Designing a minibinder against the sigma factor CnrH

This site posed a problem of mixed chemistry: oily side chains lay among glutamates and arginines, so a binder had to cover nonpolar surface without stranding charged groups. The target was the RNA polymerase sigma factor CnrH from Roseburia, possibly just one domain of it. All structures and outcomes here were predicted by a model, not measured.

Target sequence: MEDTAIIRLFQERSQQAIAELSQKYGKLCQSLSRRILNNEEDAKECVNDTWLGVWNSIPPQTPNPLVSYVCRITRNLSVKRLRHNMAAKRNSYYDVSLAELEECIPAAQEQEPWEEQEVTKVLERFLRELDTGSRVMFVKRYWYTESVAQIAETFGMKENSVSVKLMRLRKKLRKKLEKEGVVL

Starting binder: MSDSSSSSESVRLKIRLFKAKMRGESVSSEEIDEAFEAFLEDRRKGKVSKSSQFTVKFLQGILDDL

Structure prediction before any mutation:
């Protein structure tokens, strides 16, 4: 897909935008982040953060060339992750859980038990329906395992404000599960 | 023994604990951690789909915050 068409998908708030961007630039961003972090799993997480960074900035940004813009975001996030890793070495629990999860958002739906498919589908729909800032915050917290402090720094918010926002987002997910017929 | 029913038990347990916490029931952090370790073992055995891994990763993070 041409870069201008990818940018148009972001401007239209199409969920396909991230899929197209990652298909075209995923390997490049992975290579760049790996060189900074020396860790394939951390690089994978930074590349996923890159997709959300682009999602949050287009619109109103109209980058030209797109590749330079995407690489800058990847570099900045990779350096930030490196600093975090140096400060958070005692949190090895996250390394085990992250090493095992691949870029599978959202992989083709396999033949799953219907109970699992219910929750997965609601979770994917919930993320898709959130405003950009809320989606990035939720994904950073629960997919990328960023601390409340890191998220607060990124958003220019107080840590308590991030915690309250995350709590409200969890409540919103609960309501969506109920409305979509997931038996709680 | 068929692994398909046993491979889905750890994911079902995680979903059950998530639903219980969302209802406001008390679920100990030990139960949450045990369910996650069972999931990690199933994943190491190659018994967990990518879709299940996506779901459980989010649920584990949410459970840690509840």
């Amino acid at each position: 897909m041409e870069d201008t068409a990818i940018i148009r998908l972001f401007q239209e708030r199409s969920q396909q935008a991230i899929a197209e961007l990652s298909q075209k630039y995923g390997k490049l961003c992975q290579s760049l982040s790996r060189r900074i972090l020396n860790n394939e799993e951390d690089a994978k997480e930074c590349v996923n953060d890159t997709w959300l960074g682009v999602w949050n900035s287009i619109p109103p940004q109209t980058p030209n060339p797109l590749v330079s813009y995407v690489c800058r975001i990847t570099r900045n996030l990779s350096v930030k992750r490196l600093r975090h890793n140096m400060a958070a070495k005692r949190n090895s629990y996250y390394d085990v859980s992250l090493a095992e999860l691949e870029e599978c958002i959202p992989a083709a739906q396999e033949q799953e038990p219907w109970e699992e498919q219910e929750v997965t589908k609601v979770l994917e729909r919930f993320l898709r329906e959130l405003d950009t800032g809320s989606r990035v915050m939720f994904v950073k917290r629960y997919w990328y395992t960023e601390s409340v402090a890191q998220i607060a720094e990124t958003f220019g918010m107080k840590e308590n404000s991030v915690s309250v926002k995350l709590m409200r987002l969890r409540k919103k997910l609960r309501k969506k599960l109920e409305k979509e017929g997931v038996v709680l | 023994m068929s692994d398909s029913s046993s491979s889905s038990e750890s994911v079902r347990l995680k979903i059950r604990l998530f639903k219980a916490k969302m209802r406001g029931e008390s679920v100990s952090s030990e139960e949450i951690d045990e369910a996650f370790e069972a999931f990690l073992e199933d994943r190491r055995k190659g018994k967990v789909s990518k879709s299940s891994q996506f779901t459980v990763k989010f649920l584990q993070g949410i459970l840690d915050d509840l």

The 66-residue binder had three helices and initially met the target mainly through helices 1 and 3. Each mutant carried replacements in the binder and was compared with the reference, the best design up to that point.

Mutant 1. R12->L/F18->Y changed helix 1, where R12 grazed the target's P113 and E115, and F18 rested against its L177. The predicted effect was strongly negative, and the model could not place the binder reliably. A hydroxyl beside leucine or the lost charge may have been responsible.

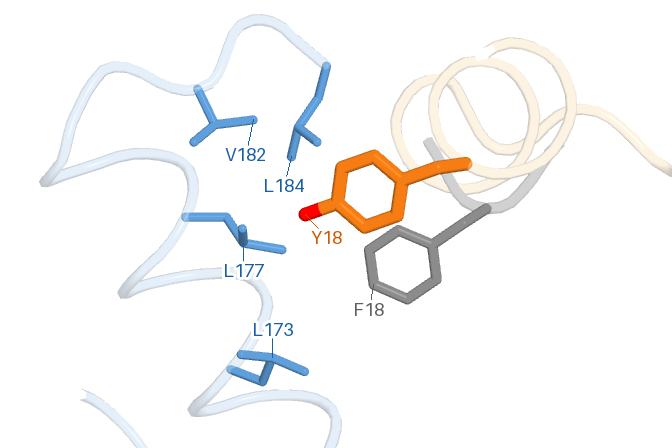
F18->Y, overlaid on the reference pose near target L173, L177, V182 and L184, with the old side chain gray, the new one orange and target residues blue. Here and below, any dashes link polar atoms that lie close in one sampled model; a bond that most other predictions lack is treated as absent in the text.

Mutant 2. F18->V/R23->Y altered the helix 1 residues touching the target's L177 and L184, respectively. Predicted binding was sharply reduced, with no dependable arrangement of the chains. Valine may have been too short to reach L177, though the tyrosine could also have contributed.

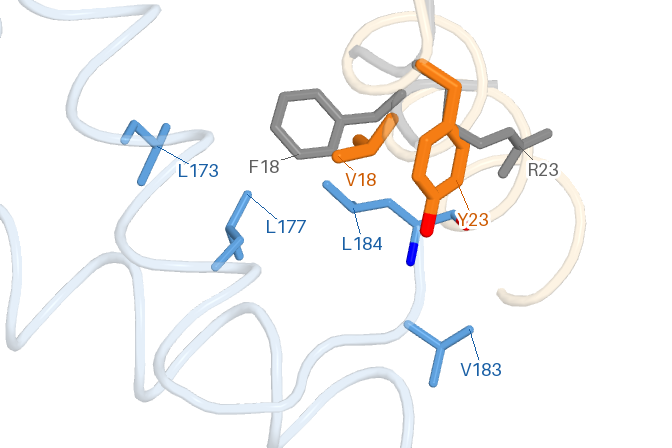
F18->V/R23->Y, overlaid on the reference pose near target L173, L177, V183 and L184.

Mutant 3. In K19->T/F54->W, the original lysine lay against the target's V183 and L184 and hydrogen-bonded to the V183 backbone. F54, in helix 3, touched target C104, I105, L123 and W143. The pair was predicted to be damaging. W54 covered more surface and bonded to the C104 backbone, but T19 only brushed the target's tail, perhaps a greater loss.

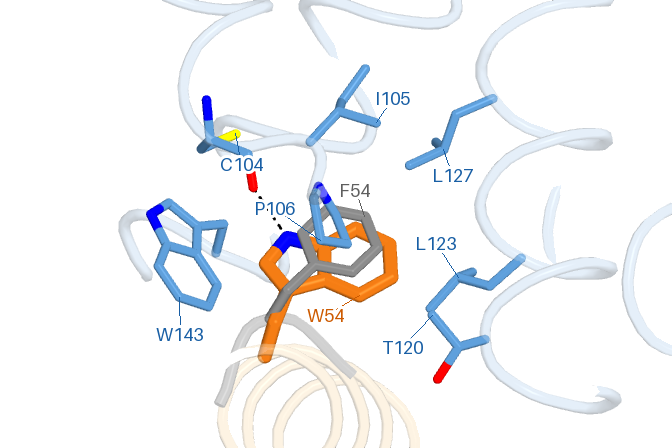
F54->W among target C104, I105, P106, L123 and W143.

Mutant 4. K19->W/R23->M replaced both basic residues lying along the target's tail at V183 and L184. This mutant was far less likely to bind, by the model, and its position was uncertain. Nonpolar bulk apparently could not substitute for these long, charged side chains.

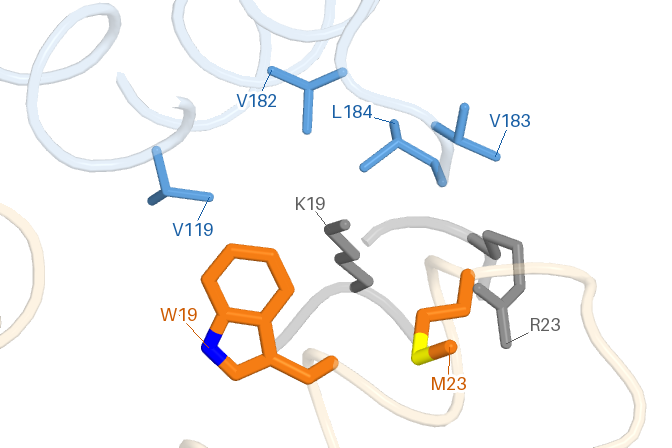
K19->W/R23->M, overlaid on the reference pose near target V119 and V182 to L184.

Mutant 5. R12->Q/G61->E changed two marginal contacts: R12 near the target's P113 and E115, and G61, in helix 3, near its Y142. The combination was predicted to destabilize the complex severely. No trustworthy structure emerged, although both replacements did make the binder more negative near an acidic region.

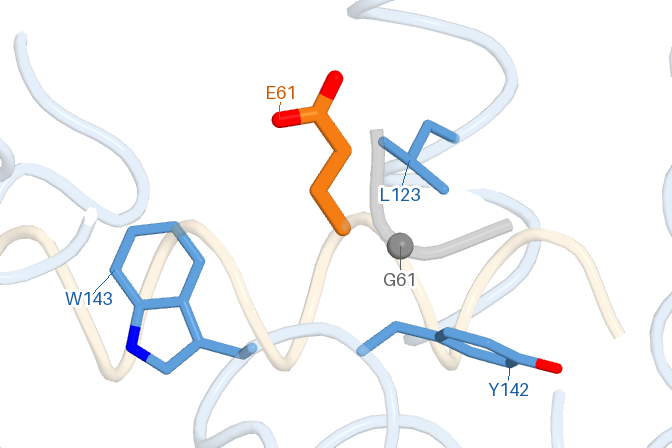
G61->E, overlaid on the reference pose near target L123, Y142 and W143.

Mutant 6. F54->N, alone, exchanged the ring that contacted the target's C104, I105, L123 and W143. It was predicted to be advantageous and became the reference. The binder shifted, and N54 hydrogen-bonded to the backbone of target E103 and C104 while touching P106. Binder K19 and K50 gained salt bridges to target E118 and E103, respectively. A small amide probably suited the exposed backbone and allowed the helices to settle differently.

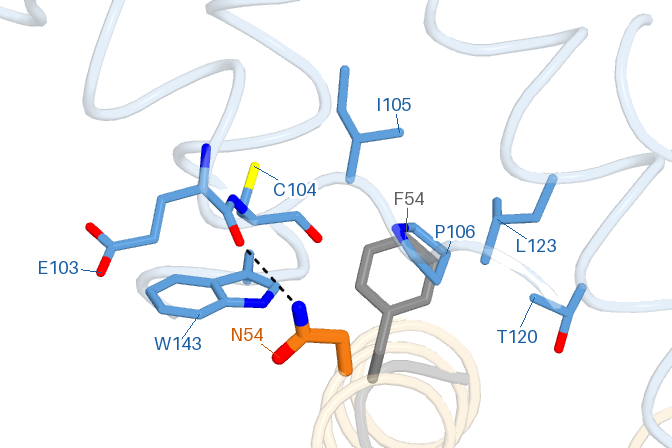
F54->N beside target E103, C104, I105, P106 and W143.

Mutant 7. G61->E/L66->M altered residues that only skimmed the target's Y142 and R170, respectively. The predicted effect was heavily negative. The model found no convincing placement, and such faint original contacts did not explain why.

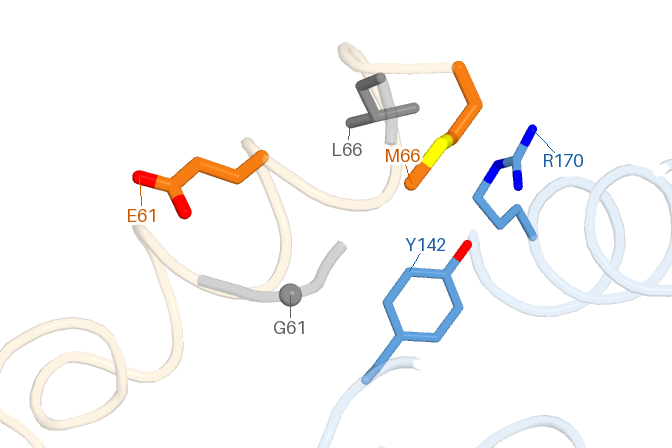
G61->E/L66->M near target Y142 and R170.

Mutant 8. K19->R changed a lysine that now paired with the target's E118, bonded to its V183 backbone and touched L184. Predicted binding was greatly reduced, leaving the binding mode unresolved. Since arginine kept the charge, the size and geometry of lysine's amino group probably mattered.

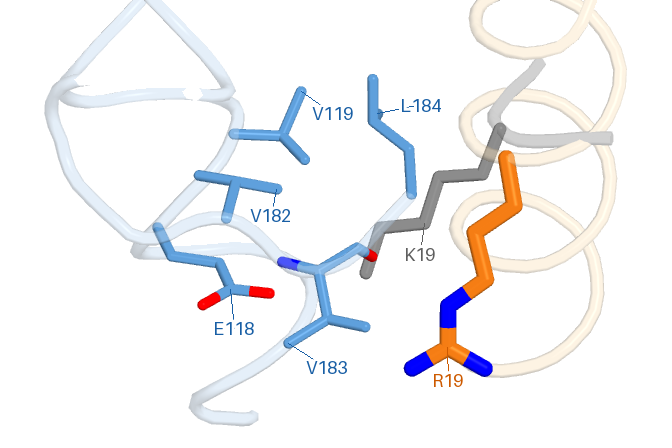
K19->R, overlaid on the reference pose near target E118, V183 and L184.

Mutant 9. S5->G/D33->N involved a loop serine and a helix 2 aspartate, neither in sustained contact with the target. The pair was predicted to be very damaging. The complex could not be modelled reliably, and the contacts offered no explanation.

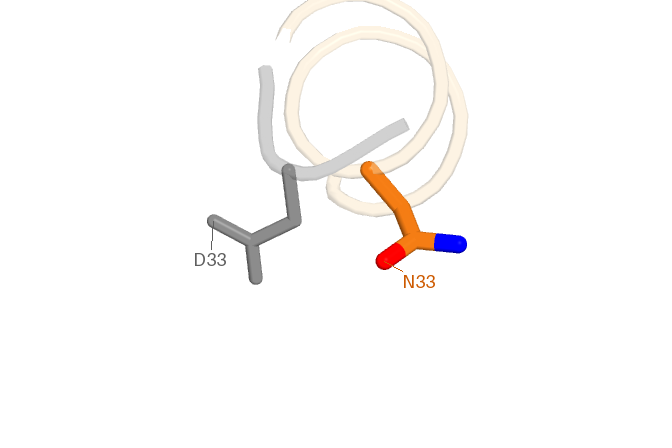
D33->N, overlaid on the reference pose, with no target residue close enough to draw.

Mutant 10. K19->E reversed the charge facing the target's E118 and V183 backbone. The model rated binding far less likely and gave no credible placement. Glutamate would presumably repel E118 and could not donate a hydrogen bond to the backbone.

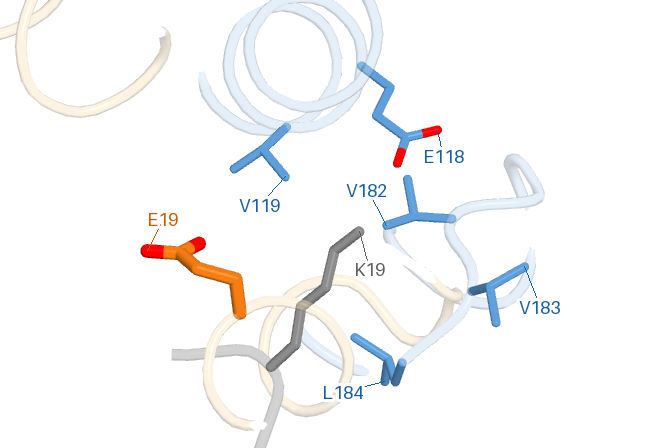
K19->E, overlaid on the reference pose near target E118, V183 and L184.

Mutant 11. S51->R/G61->E changed helix 3, where S51 bonded to the backbone of the target's A107 and G61 grazed Y142. This was predicted to destabilize the complex greatly, and the binder's location was unclear. Arginine may have crowded the target loop, but its effect was not isolated.

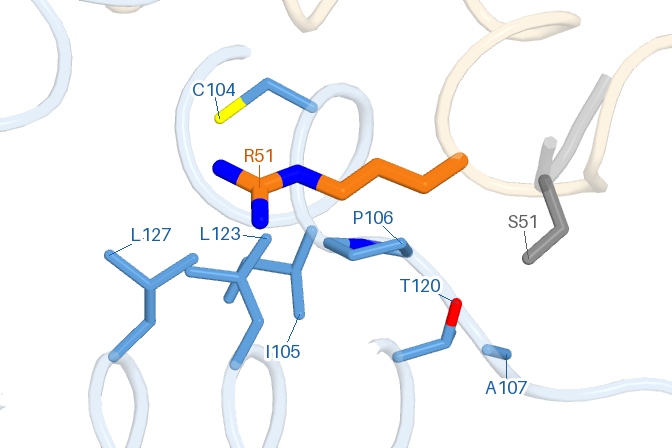
S51->R, overlaid on the reference pose near target C104 to A107.

Mutant 12. V48->T/N54->F combined a loop residue lacking lasting contacts with the asparagine bonded to the target's E103 and C104 backbone. Predicted binding was reduced. T48 stayed out of contact, while F54 touched target C104, T120, L123 and L127. The backbone bonds from binder positions 51 and 54 disappeared, as did the K50 salt bridge, suggesting again that polar contacts served better here.

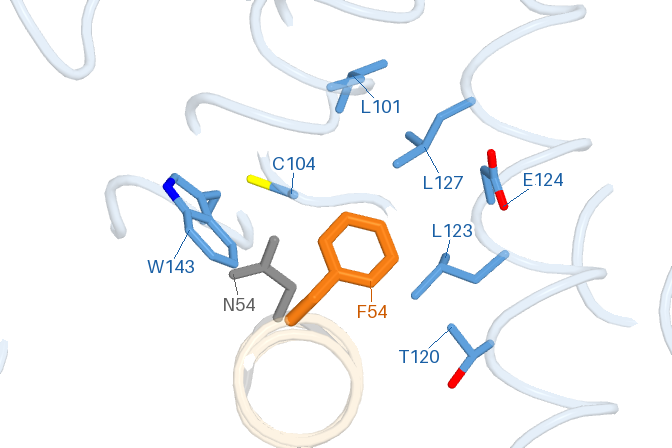
N54->F near target C104, T120, L123 and L127, with the old binder overlaid on the new pose.

Mutant 13. S4->M/S49->K replaced two loop serines; S4 had no persistent partner, while S49 hydrogen-bonded to the target's E112. The predicted effect was strongly negative, with no well-defined complex. Despite its complementary charge, lysine may have been too long to reproduce serine's close bond.

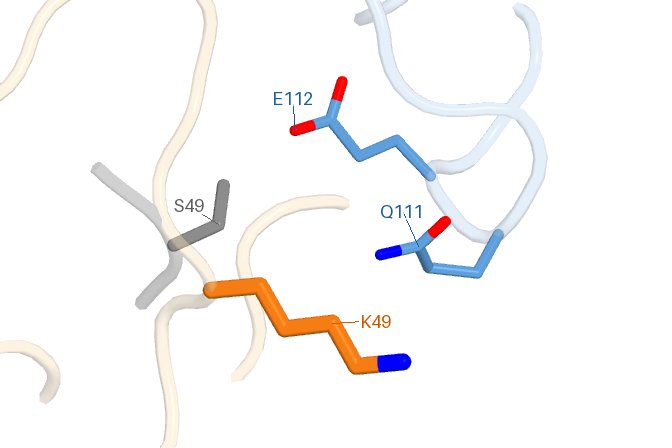
S49->K, overlaid on the reference pose near target Q111 and E112.

Mutant 14. S52->H/N54->Y changed two hydrogen bonders in helix 3: S52 engaged the target's E112 and E116, and N54 its E103 and C104 backbone. The mutant was less likely to bind, by the model. H52 merely leaned on E116, and Y54 on C104 and W143, so the lost hydrogen bonds were the likely cost.

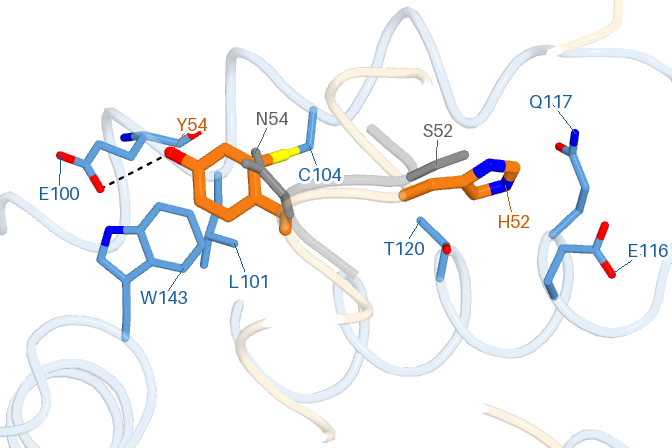
S52->H/N54->Y near target C104, E116 and W143.

Mutant 15. K57->F/G61->E altered helix 3, where K57 lay against the target's W143 and G61 skimmed Y142. Together they were predicted to stabilize the complex, and both entered the reference. F57 met target V79, and E61 lay against Y142 and T145. Binder R16 gained a salt bridge to target E115, though K19 lost its backbone bond. The ring may have supplied a new hydrophobic anchor. Since G61->E had also appeared in three poorly rated mutants, its effect perhaps depended on the accompanying replacement.

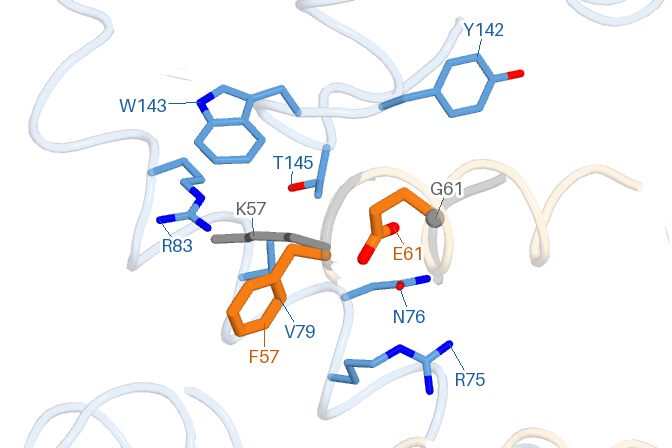
K57->F/G61->E near target R75, V79, Y142 and T145, with the old binder overlaid on the new pose.

Mutant 16. In R43->M/F57->L, the helix 2 arginine had bonded to the backbone of the target's R35, and F57 had touched V79. The pair was predicted to be damaging. M43 only brushed target L82, L57 moved to R83 and M86, and helix 2 rearranged its contacts. Losing either the hydrogen bond or the ring could have loosened this side of the interface.

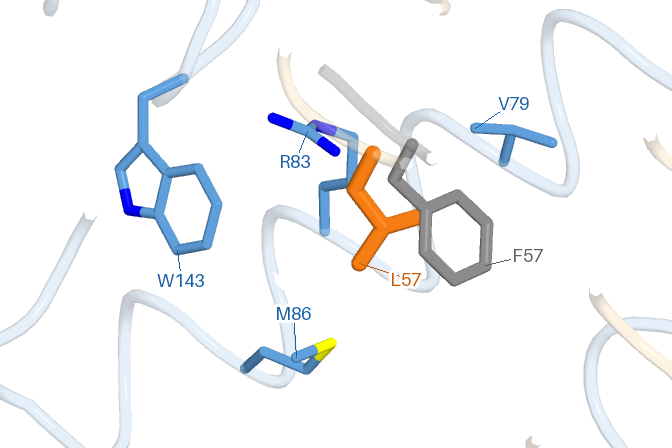
F57->L near target V79, R83, M86 and W143.

Mutant 17. S26->D/F58->L paired a loop serine having no regular target contact with a helix 3 ring set among the target's I105, L123, L127, F138, Y142 and W143. Predicted binding was improved, and both replacements were kept. D26 remained unengaged, while L58 touched target P106, Y142 and W143. Binder T55 gained contacts with target E116 and T120, although the R16 salt bridge was lost. The smaller leucine may have let helix 3 seat better, but neither replacement was tested alone.

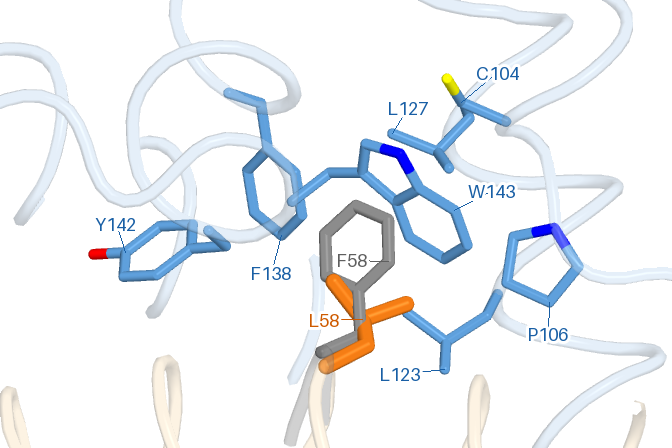
F58->L near target P106, L123, F138, Y142 and W143.

The best design overall was mutant 17, carrying S26->D/F54->N/K57->F/F58->L/G61->E. Its predicted binding was far better than the starting design's, and its interface was modelled with confidence.

Final binder: MSDSSSSSESVRLKIRLFKAKMRGEDVSSEEIDEAFEAFLEDRRKGKVSKSSQNTVFLLQEILDDL

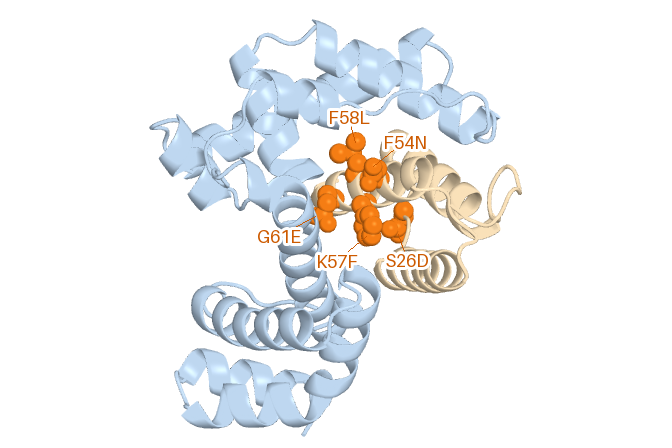
The final complex, with the target pale blue, the binder pale orange and side chains differing from the start as orange spheres.

The predictions favored a binder whose helix 3 combined moderate hydrophobic bulk with polar partners. Binder F57 covered target I36 and V79, while L58 and I62 lay against Y142 and its neighbors. Position 54 favored asparagine, which finally bonded to target R83, over aromatic rings. Small hydroxyl side chains at 49, 52 and 55 met the target's E112 and E116. At the helix's far end, acidic E61, D64 and D65 paired with the target's cluster of R72, R75, R141 and R170, though several of these residues were never varied.

In helix 1, the model favored nonpolar F18 and M22 against target L177 and, most clearly, lysine at 19 beside E118 and V183. Helix 2 added binder E37 and R43 against the target's R35 and neighboring backbone. The changes to avoid, by these predictions, were replacing K19, even with arginine, and, less certainly because they came in pairs, altering F18 or enlarging the interface serines.